Student: The target is a heavy-metal transporter from Enterococcus.

Target sequence: MTSYMQTVSIDGMKCTGCATTVRNTLETNKPLSVEKIDLKKGIVTFKTDSRLSLTLINQLLKDTKYTATKEFN

Starting antibody Fv, numbered sequentially along each chain: VH: QVQLVQSGAEVKKPGSSVKVSCKASGYTFTEFNIHWVRQAPGQGLEWMGIIIPYDGDTYYNQRFKGRVTITADESTSTAYMELSSLRSEDTAVYYCAREDDDITGLAYWGQGTLVTVSS VL: DIVMTQTPLSLSVTPGQPASISCRSSQSNQGLHGYKNLHWYLQKPGQSPQLLIYKASNRFSGVPDRFSGSGSGTDFTLKISRVEAEDVGVYYCMQYVGNRVTFGQGTKLEIK

Predicted structure:
């Protein structure tokens, strides 16, 4: 089974409850699993079975106030 | 040290509204999400909705979406649940509850507020 | 849209004997995070609910080790290795999927 690890910046994620909301929103999309959230840096690391573009990540977040703005390698 | 203290019991007539308060202490109010859960006499727990106090965003159980409004006031560290167009089947104990850190379970609960709707 | 079904709905147990409660979700989250978002609560008579097990198998602080949780996908189990009088109450499973929460119907545990 191949999995991809991606790290992205999420604007607006400033609190623990905010992070929970981002995690839950992203994880409604199978097969995405959030591995780590760094609140101070505003970044999320997650695994998928295929690499996602920022456009696709923002589709997942479309009904929230949060926006993915940058991907790290 | 985390406490959620709810407003007192209420008796309401059908067709009216009720607003229950949940005052939080012992933590930074905007840091954690608050849920509302109710329980009719002899019945199970029913989730009503969640508020993110940091920005005021809410998500509701669709069974209540048209009748429930959840709000938060940062200046008083208080969350509110308002249920409108009350019916006798809305008679229940209403709880507020806070998520815990990474565990996402509801670790802290208010004492409950009995709302009785009677004609 | 998720339904959580608990079995049995009522349980009468001799003190010192084991008890087992099942919770089934109508939708599978297997392979990602399904069991991470499944929690168990006990509501003792006249009290607010209290968290027992979080993320399917982790005991919350202060919960005795006679309580254990297991399961994955759609099927989850709470076990009490030796039931004590203070374990009386109603047990609820809860799934937190997306930004929505669903409770099971509850399982009432009594001492016979």
């Amino acid at each position: 089974m191949t999995s991809y690890m991606q790290t992205v910046s999420i604007d607006g994620m400033k609190c623990t409850g905010c992070a929970t909301t981002v995690r839950n929103t992203l994880e409604t999309n199978k097969p995405l699993s959030v591995e780590k959230i760094d609140l101070k840096k505003g970044i999320v690391t997650f695994k998928t079975d295929s690499r996602l573009s920022l456009t696709l990540i923002n589709q997942l977040l479309k009904d929230t106030k949060y926006t993915a703005t940058k991907e790290f390698n | 040290q985390v406490q959620l203290v709810q407003s007192g019991a209420e008796v309401k007539k059908p067709g009216s509204s009720v607003k229950v308060s949940c005052k939080a202490s012992g933590y930074t109010f905007t840091e954690f999400n608050i849920h509302w859960v109710r329980q009719a006499p002899g019945q199970g727990l029913e989730w009503m909705g969640i508020i993110i106090p940091y920005d005021g965003d809410t998500y509701y159980n669709q069974r209540f979406k048209g009748r429930v409004t959840i709000t938060a006031d940062e200046s008083t560290s208080t969350a509110y649940m308002e249920l409108s167009s009350l019916r006798s089947e809305d008679t229940a104990v209403y709880y507020c509850a806070r998520e815990d850190d990474d565990i996402t379970g509801l670790a802290y609960w208010g004492q409950g507020t009995l709302v009785t709707v009677s004609s | 849209d998720i339904v959580m079904t608990q079995t049995p709905l009522s349980l009468s147990v001799t003190p010192g004997q084991p008890a087992s409660i099942s919770c089934r979700s109508s939708q599978s989250n297997q392979g990602l995070h399904g069991y991470k978002n499944l929690h168990w609560y006990l509501q003792k008579p006249g009290q607010s609910p209290q968290l027992l097990i979080y993320k399917a198998s982790n005991r919350f602080s202060g919960v005795p080790d006679r309580f254990s949780g297991s399961g994955s996908g759609t099927d989850f189990t709470l076990k009490i290795s030796r039931v004590e009088a203070e374990d009386v109450g109603v047990y609820y499973c809860m799934q937190y999927v997306g930004n929505r929460v669903t409770f099971g119907q509850g399982t009432k545990l009594e001492i016979k």

All structures and binding effects here are predictions, not experimental findings.

The first step changes heavy-chain glutamate 31 to proline and tyrosine 54 to phenylalanine. Glu31 rests against target Cys15 and Thr16 and hydrogen-bonds to Thr16 and Gly17; Tyr54 lies against target Lys14, Cys15 and Cys18. Does this improve, impair or maintain binding?

Tutor: It likely impairs binding, and no reliable pose emerges. Proline lacks a backbone NH and phenylalanine lacks the hydroxyl; either replacement could be responsible.

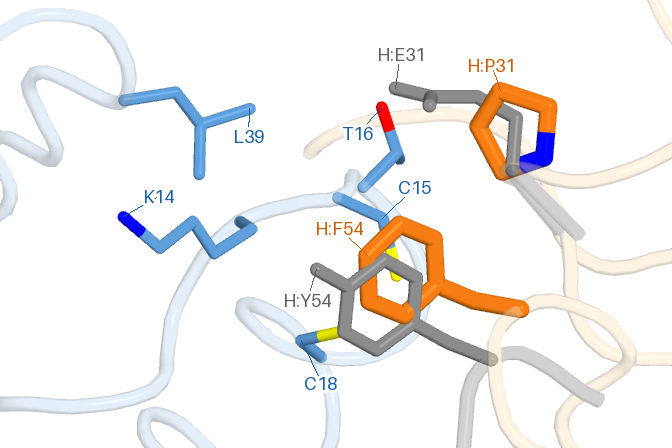
Heavy-chain glutamate 31 to proline and tyrosine 54 to phenylalanine, old side chains gray and new orange, with target Lys14, Cys15, Thr16 and Cys18 blue. Dashes in these pictures mark polar contacts in a single prediction; a bond that most other predictions lack is treated as absent in the text.

Student: Heavy-chain Asp55 has a backbone hydrogen bond with target Lys65. Would changing aspartate 55 to methionine disrupt binding?

Tutor: No, predicted binding looks undisturbed. Methionine keeps that bond and leans on target Lys65 and Tyr66, but heavy-chain Ile52 and Tyr59 leave target Thr21, perhaps cancelling the gain. Aspartate stays.

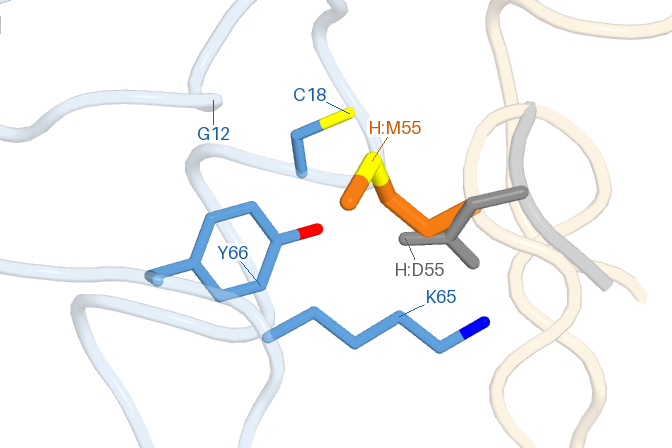
Heavy-chain aspartate 55 to methionine, with target Lys65 and Tyr66.

Student: Heavy-chain Glu99 grazes target Thr20. Relative to the best design so far, does glutamate 99 to lysine give a tighter or looser binder?

Tutor: Far looser, by prediction, with no dependable pose. The reversed charge may be unwelcome near target Arg23, a helical turn from Thr20.

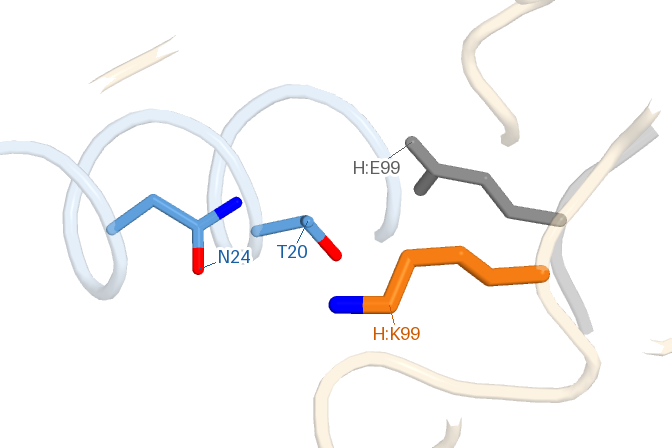
Heavy-chain glutamate 99 to lysine, with target Thr20 and Asn24.

Student: Heavy-chain Phe32 sits against target Thr16. Estimate how phenylalanine 32 to serine affects binding.

Tutor: It likely impairs binding. The new contacts are uncertain, but serine is probably too small to replace the ring against the target or within its own loop.

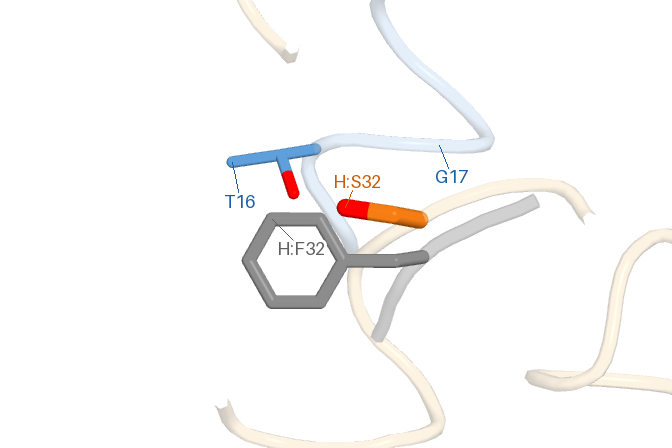
Heavy-chain phenylalanine 32 to serine, with target Thr16 and Gly17.

Student: Would heavy-chain tyrosine 54 to serine, at the contact with target Lys14, Cys15 and Cys18, disrupt binding?

Tutor: Yes, predicted binding weakens. No clear pose emerges, though a broad ring plausibly covers those cysteines better than a small polar group.

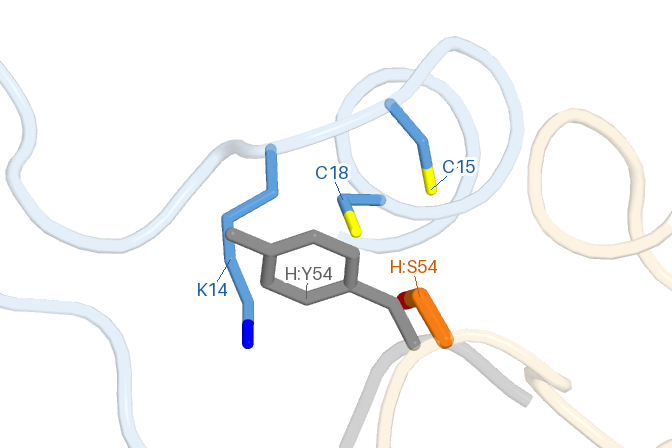
Heavy-chain tyrosine 54 to serine, with target Lys14, Cys15 and Cys18.

Student: Take heavy-chain glutamate 31 to alanine with light-chain asparagine 29 to glutamate. Glu31 bonds to target Thr16 and Gly17, while Asn29 has no consistent contact. Tighter or looser?

Tutor: Looser, as modelled, with the pose unresolved. Alanine cannot make side-chain hydrogen bonds, but the added light-chain charge could also contribute.

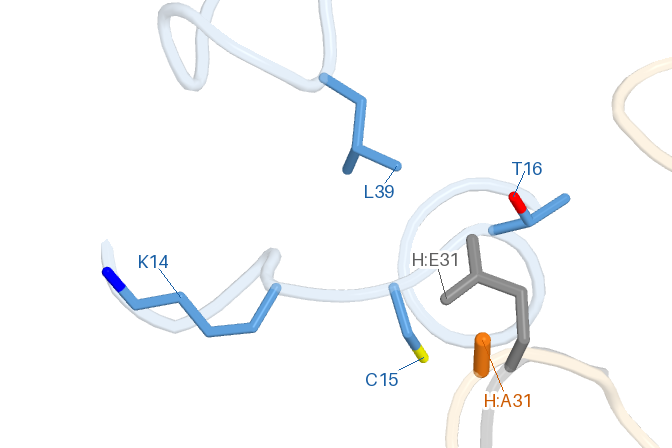
Heavy-chain glutamate 31 to alanine, with target Cys15 and Thr16.

Student: Heavy-chain Ile52 rests on target Thr21. Does isoleucine 52 to asparagine improve, impair or maintain binding?

Tutor: It is predicted to improve binding, making this the best design so far. Asn52 only brushes target Cys15, Gly17, Cys18 and Tyr66. However, heavy-chain Asp55 gains a salt bridge to target Lys65, and heavy-chain Glu99 a hydrogen bond to target Thr20, while heavy-chain Asn33 loses its bond to target Thr21. A polar residue here may let its neighbors settle more favorably.

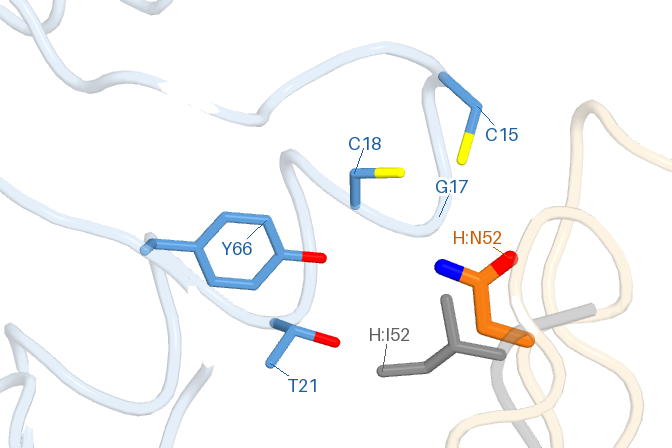
Heavy-chain isoleucine 52 to asparagine, with target Cys15, Gly17, Cys18, Thr21 and Tyr66.

Student: With Asn52 carried forward, heavy-chain Asn33 lies against target Gly17 and hydrogen-bonds to its backbone. Would asparagine 33 to tyrosine disrupt binding?

Tutor: Yes, severely in the prediction, leaving no trustworthy pose. Tyrosine is probably too long for this close approach to the target helix.

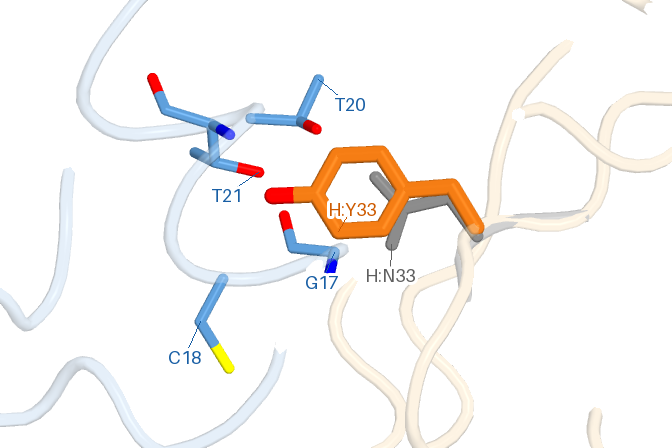
Heavy-chain asparagine 33 to tyrosine, overlaid on the earlier pose, with target Gly17, Thr20 and Thr21.

Student: Now pair heavy-chain asparagine 33 to serine, at that same contact, with light-chain serine 28 to tyrosine. Ser28 has a backbone hydrogen bond with target Lys30. Tighter or looser?

Tutor: Far looser is the expectation, and the pose is uncertain. Serine may fall short of target Gly17, or tyrosine may crowd the light-chain loop; this step cannot separate them.

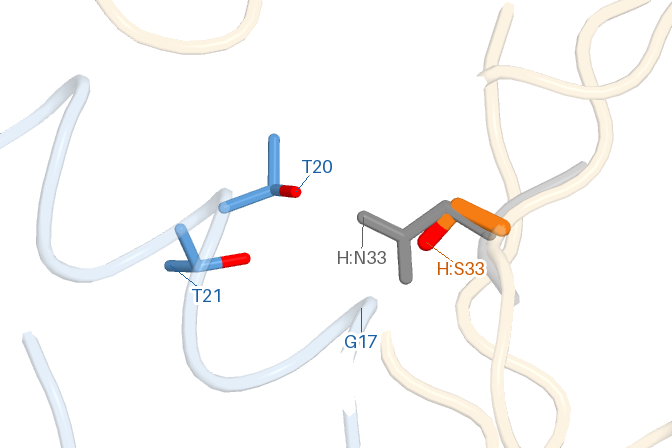
Heavy-chain asparagine 33 to serine, with target Gly17, Thr20 and Thr21.

Student: Estimate the effect of heavy-chain glutamate 31 to aspartate, where glutamate engages target Cys15, Thr16 and Gly17.

Tutor: It likely maintains binding, and glutamate stays. Aspartate retains only the backbone-to-backbone bonds with target Thr16 and Gly17, suggesting that glutamate's extra reach is dispensable.

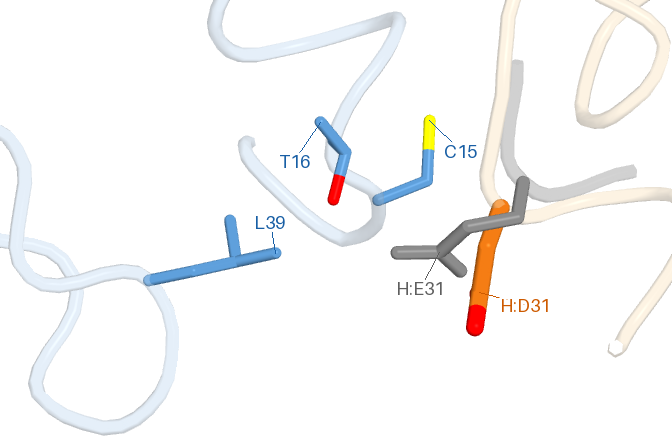
Heavy-chain glutamate 31 to aspartate, with target Cys15 and Thr16.

Student: Would heavy-chain glutamate 31 to proline with asparagine 52 to glutamine disrupt binding? Glu31 holds target Thr16 and Gly17; Asn52 skims target Cys15, Gly17, Cys18 and Tyr66.

Tutor: Yes, computed binding falls sharply, without a settled pose. Proline may disturb the backbone bonds and glutamine may be too long, but neither is tested alone.

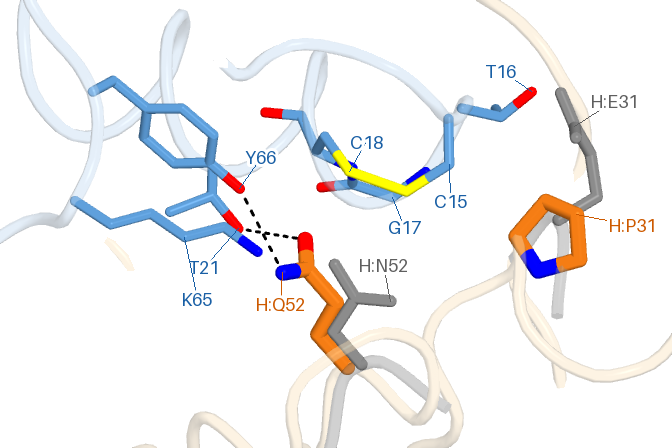
Heavy-chain glutamate 31 to proline and asparagine 52 to glutamine, with target Thr16, Gly17 and Tyr66.

Student: Light-chain Gln30 just reaches target Lys30. Is the glutamine 30 to isoleucine variant tighter or looser?

Tutor: Neither; predicted affinity roughly matches, so glutamine stays. Isoleucine remains equally peripheral. Light-chain Leu32 gains contact with target Met1 and light-chain Asn37 bonds to target Asn24, perhaps offset by light-chain Ser28 losing its bond.

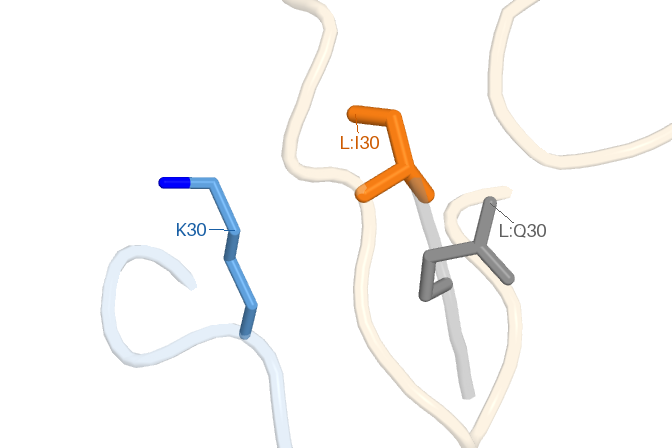
Light-chain glutamine 30 to isoleucine, with target Lys30.

Student: Heavy-chain Thr104 lightly contacts target Arg23. Does threonine 104 to aspartate improve, impair or maintain binding?

Tutor: It likely maintains binding and is not kept. Aspartate forms a salt bridge with target Arg23, and some contacts appear elsewhere, but heavy-chain Asp57 loses its bridge to target Lys65 and light-chain Ser28 its bond. The exchange seems even.

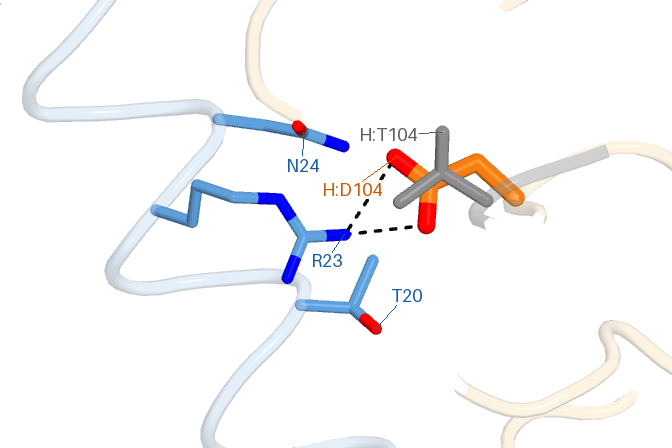
Heavy-chain threonine 104 to aspartate, with target Thr20, Arg23 and Asn24.

Student: Light-chain Gly31 grazes target Pro31. Would glycine 31 to serine disrupt binding?

Tutor: No, modelled binding looks undisturbed, and glycine stays. Serine brushes target Lys30, while heavy-chain Tyr54 leaves target Cys18 and heavy-chain Asp57 loses its salt bridge. The contacts do not explain why this costs so little.

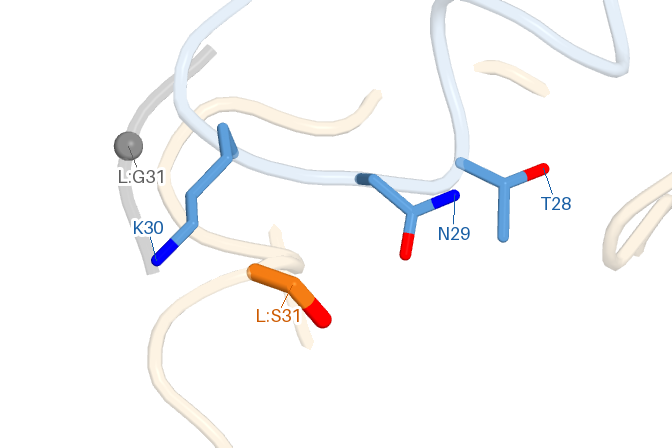
Light-chain glycine 31 to serine, the old binder overlaid on the new pose, with target Thr28, Asn29 and Lys30.

Student: Consider light-chain serine 28 to alanine and lysine 36 to arginine. Ser28 bonds to target Lys30. Lys36 forms a salt bridge with target Glu27 and hydrogen-bonds to target Ser33 and Val34, near the like-charged target Arg23. Tighter or looser?

Tutor: Neither, by prediction, so both are set aside. Arginine preserves lysine's bonds without the close approach to Arg23, apparently doing the same job. Ala28 has no lasting contact, while heavy-chain Asp101 meets target Thr16 and light-chain Gly98 bonds to target Thr28.

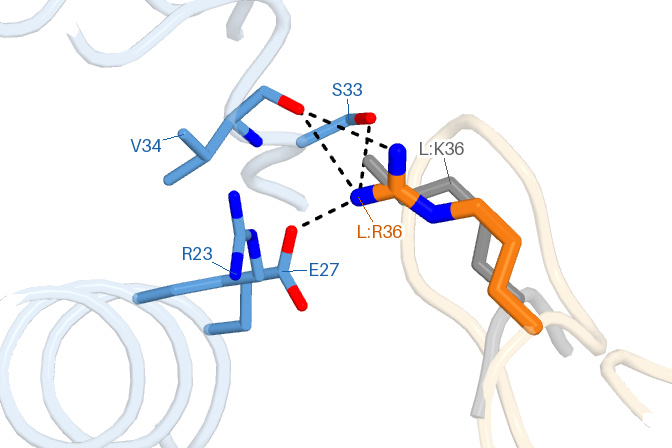
Light-chain lysine 36 to arginine, with target Arg23, Glu27, Ser33 and Val34.

Student: Estimate the effect of heavy-chain asparagine 33 to histidine with light-chain histidine 33 to asparagine. The original asparagine holds target Gly17; the original histidine rests on target Glu27 and bonds to the target backbone at Glu27 and Leu32.

Tutor: The pair likely maintains binding and is not kept. Heavy-chain His33 preserves the Gly17 contacts, touches target Thr20 and bonds to Thr21. Light-chain Asn33 bonds to target Glu35 instead, and light-chain Ser28 loses its bond. A medium-sized hydrogen bonder seems to suit heavy-chain position 33.

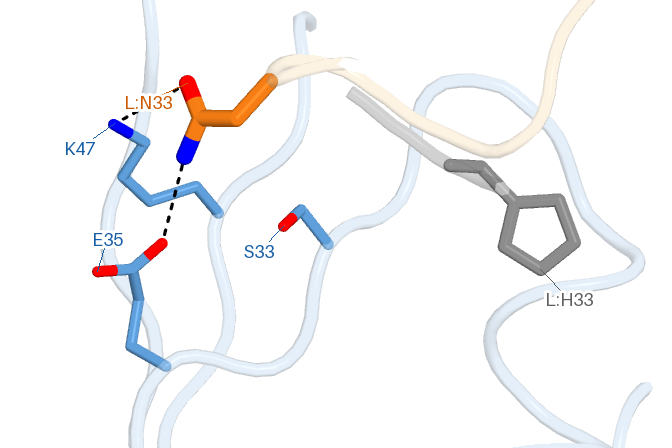
Light-chain histidine 33 to asparagine, the old binder overlaid on the new pose, with target Ser33, Glu35 and Lys47.

Student: Heavy-chain Asp55 now lies against target Lys65 in a salt bridge. Would aspartate 55 to methionine disrupt binding here?

Tutor: No, it greatly enhances predicted binding, giving the best design so far. Methionine nestles against target Gly12, Lys65 and Tyr66, with a backbone hydrogen bond to Lys65. Heavy-chain Asn52 now bonds to target Tyr66 and light-chain Asn37 to target Asn24, although heavy-chain Asp57 loses its salt bridge.

A flexible nonpolar side chain plausibly suits the tyrosine ring and lysine's hydrocarbon stem. Yet the same replacement is neutral beside heavy-chain Ile52, so its benefit depends on Asn52, perhaps because the two engage Tyr66 together.

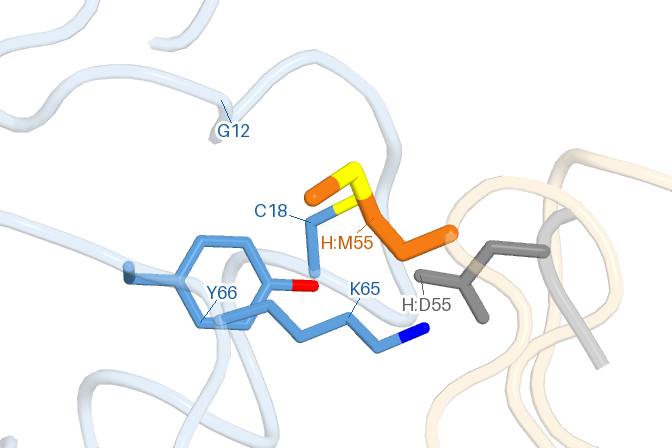
Heavy-chain aspartate 55 to methionine, with target Gly12, Cys18, Lys65 and Tyr66.

Student: Keeping heavy-chain Asn52 and Met55, add heavy-chain glycine 105 to proline and light-chain asparagine 29 to leucine. Neither old residue consistently touches the target. Tighter or looser?

Tutor: Tighter, as computed, and both are kept. Pro105 makes no stable contact and Leu29 only skims target Lys30, but heavy-chain Asp102 now meets target Ala19 and Thr20 and forms a salt bridge with Arg23. Light-chain Asn37 loses its bond to target Asn24. Proline may stiffen the loop carrying Asp102, though neither replacement can be credited alone.

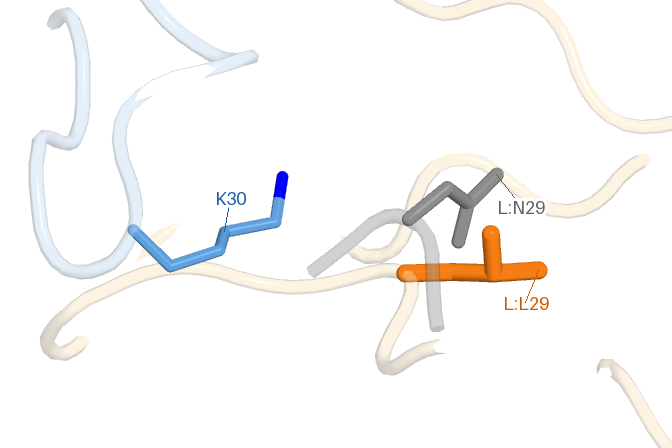
Light-chain asparagine 29 to leucine, with target Lys30.

Student: Which design is best overall?

Tutor: The one combining heavy-chain Asn52, Met55 and Pro105 with light-chain Leu29, predicted to bind far better than the start.

Its sequence: VH: QVQLVQSGAEVKKPGSSVKVSCKASGYTFTEFNIHWVRQAPGQGLEWMGIINPYMGDTYYNQRFKGRVTITADESTSTAYMELSSLRSEDTAVYYCAREDDDITPLAYWGQGTLVTVSS VL: DIVMTQTPLSLSVTPGQPASISCRSSQSLQGLHGYKNLHWYLQKPGQSPQLLIYKASNRFSGVPDRFSGSGSGTDFTLKISRVEAEDVGVYYCMQYVGNRVTFGQGTKLEIK

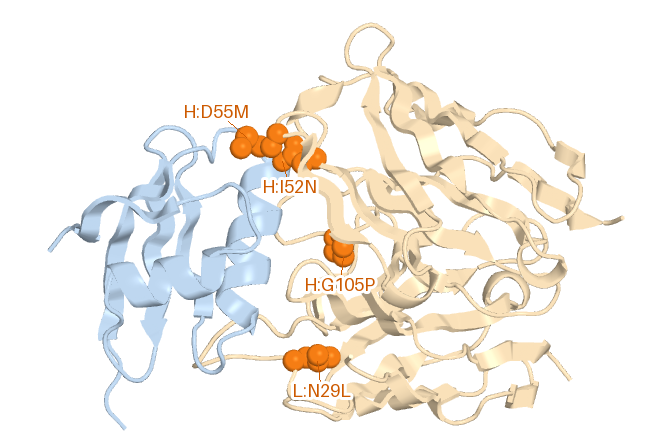
The whole final complex, target pale blue and binder pale orange, with side chains that differ from the start as orange spheres.

Student: What does this target want from a binder?

Tutor: Around target Lys14 to Cys18, the predictions favor heavy-chain glutamate or aspartate at 31 with backbone bonds intact, aromatic rings at 32 and 54, and a medium-sized hydrogen bonder at 33. Target Lys65 and Tyr66 favor polar Asn52 together with nonpolar Met55 on the heavy chain. Along the helix, acidic heavy-chain Glu99 and Asp102 meet target Thr20 and Arg23.

The light chain extends the modelled interface: its nonpolar Leu32 lies against target Met1, Ser3, Pro31 and Thr48, its Asn37 bonds to target Glu27, and its residues 96 to 99 follow the helix.

The predictions disfavor lysine at heavy-chain 99, tyrosine at 33 and serine at 32 or 54. Proline or alanine at heavy-chain 31, serine at 33 and glutamine at 52 are also suspect, though seen only in paired replacements. An added contact often brings no predicted gain when another is lost, so each replacement is best judged together with its neighbors.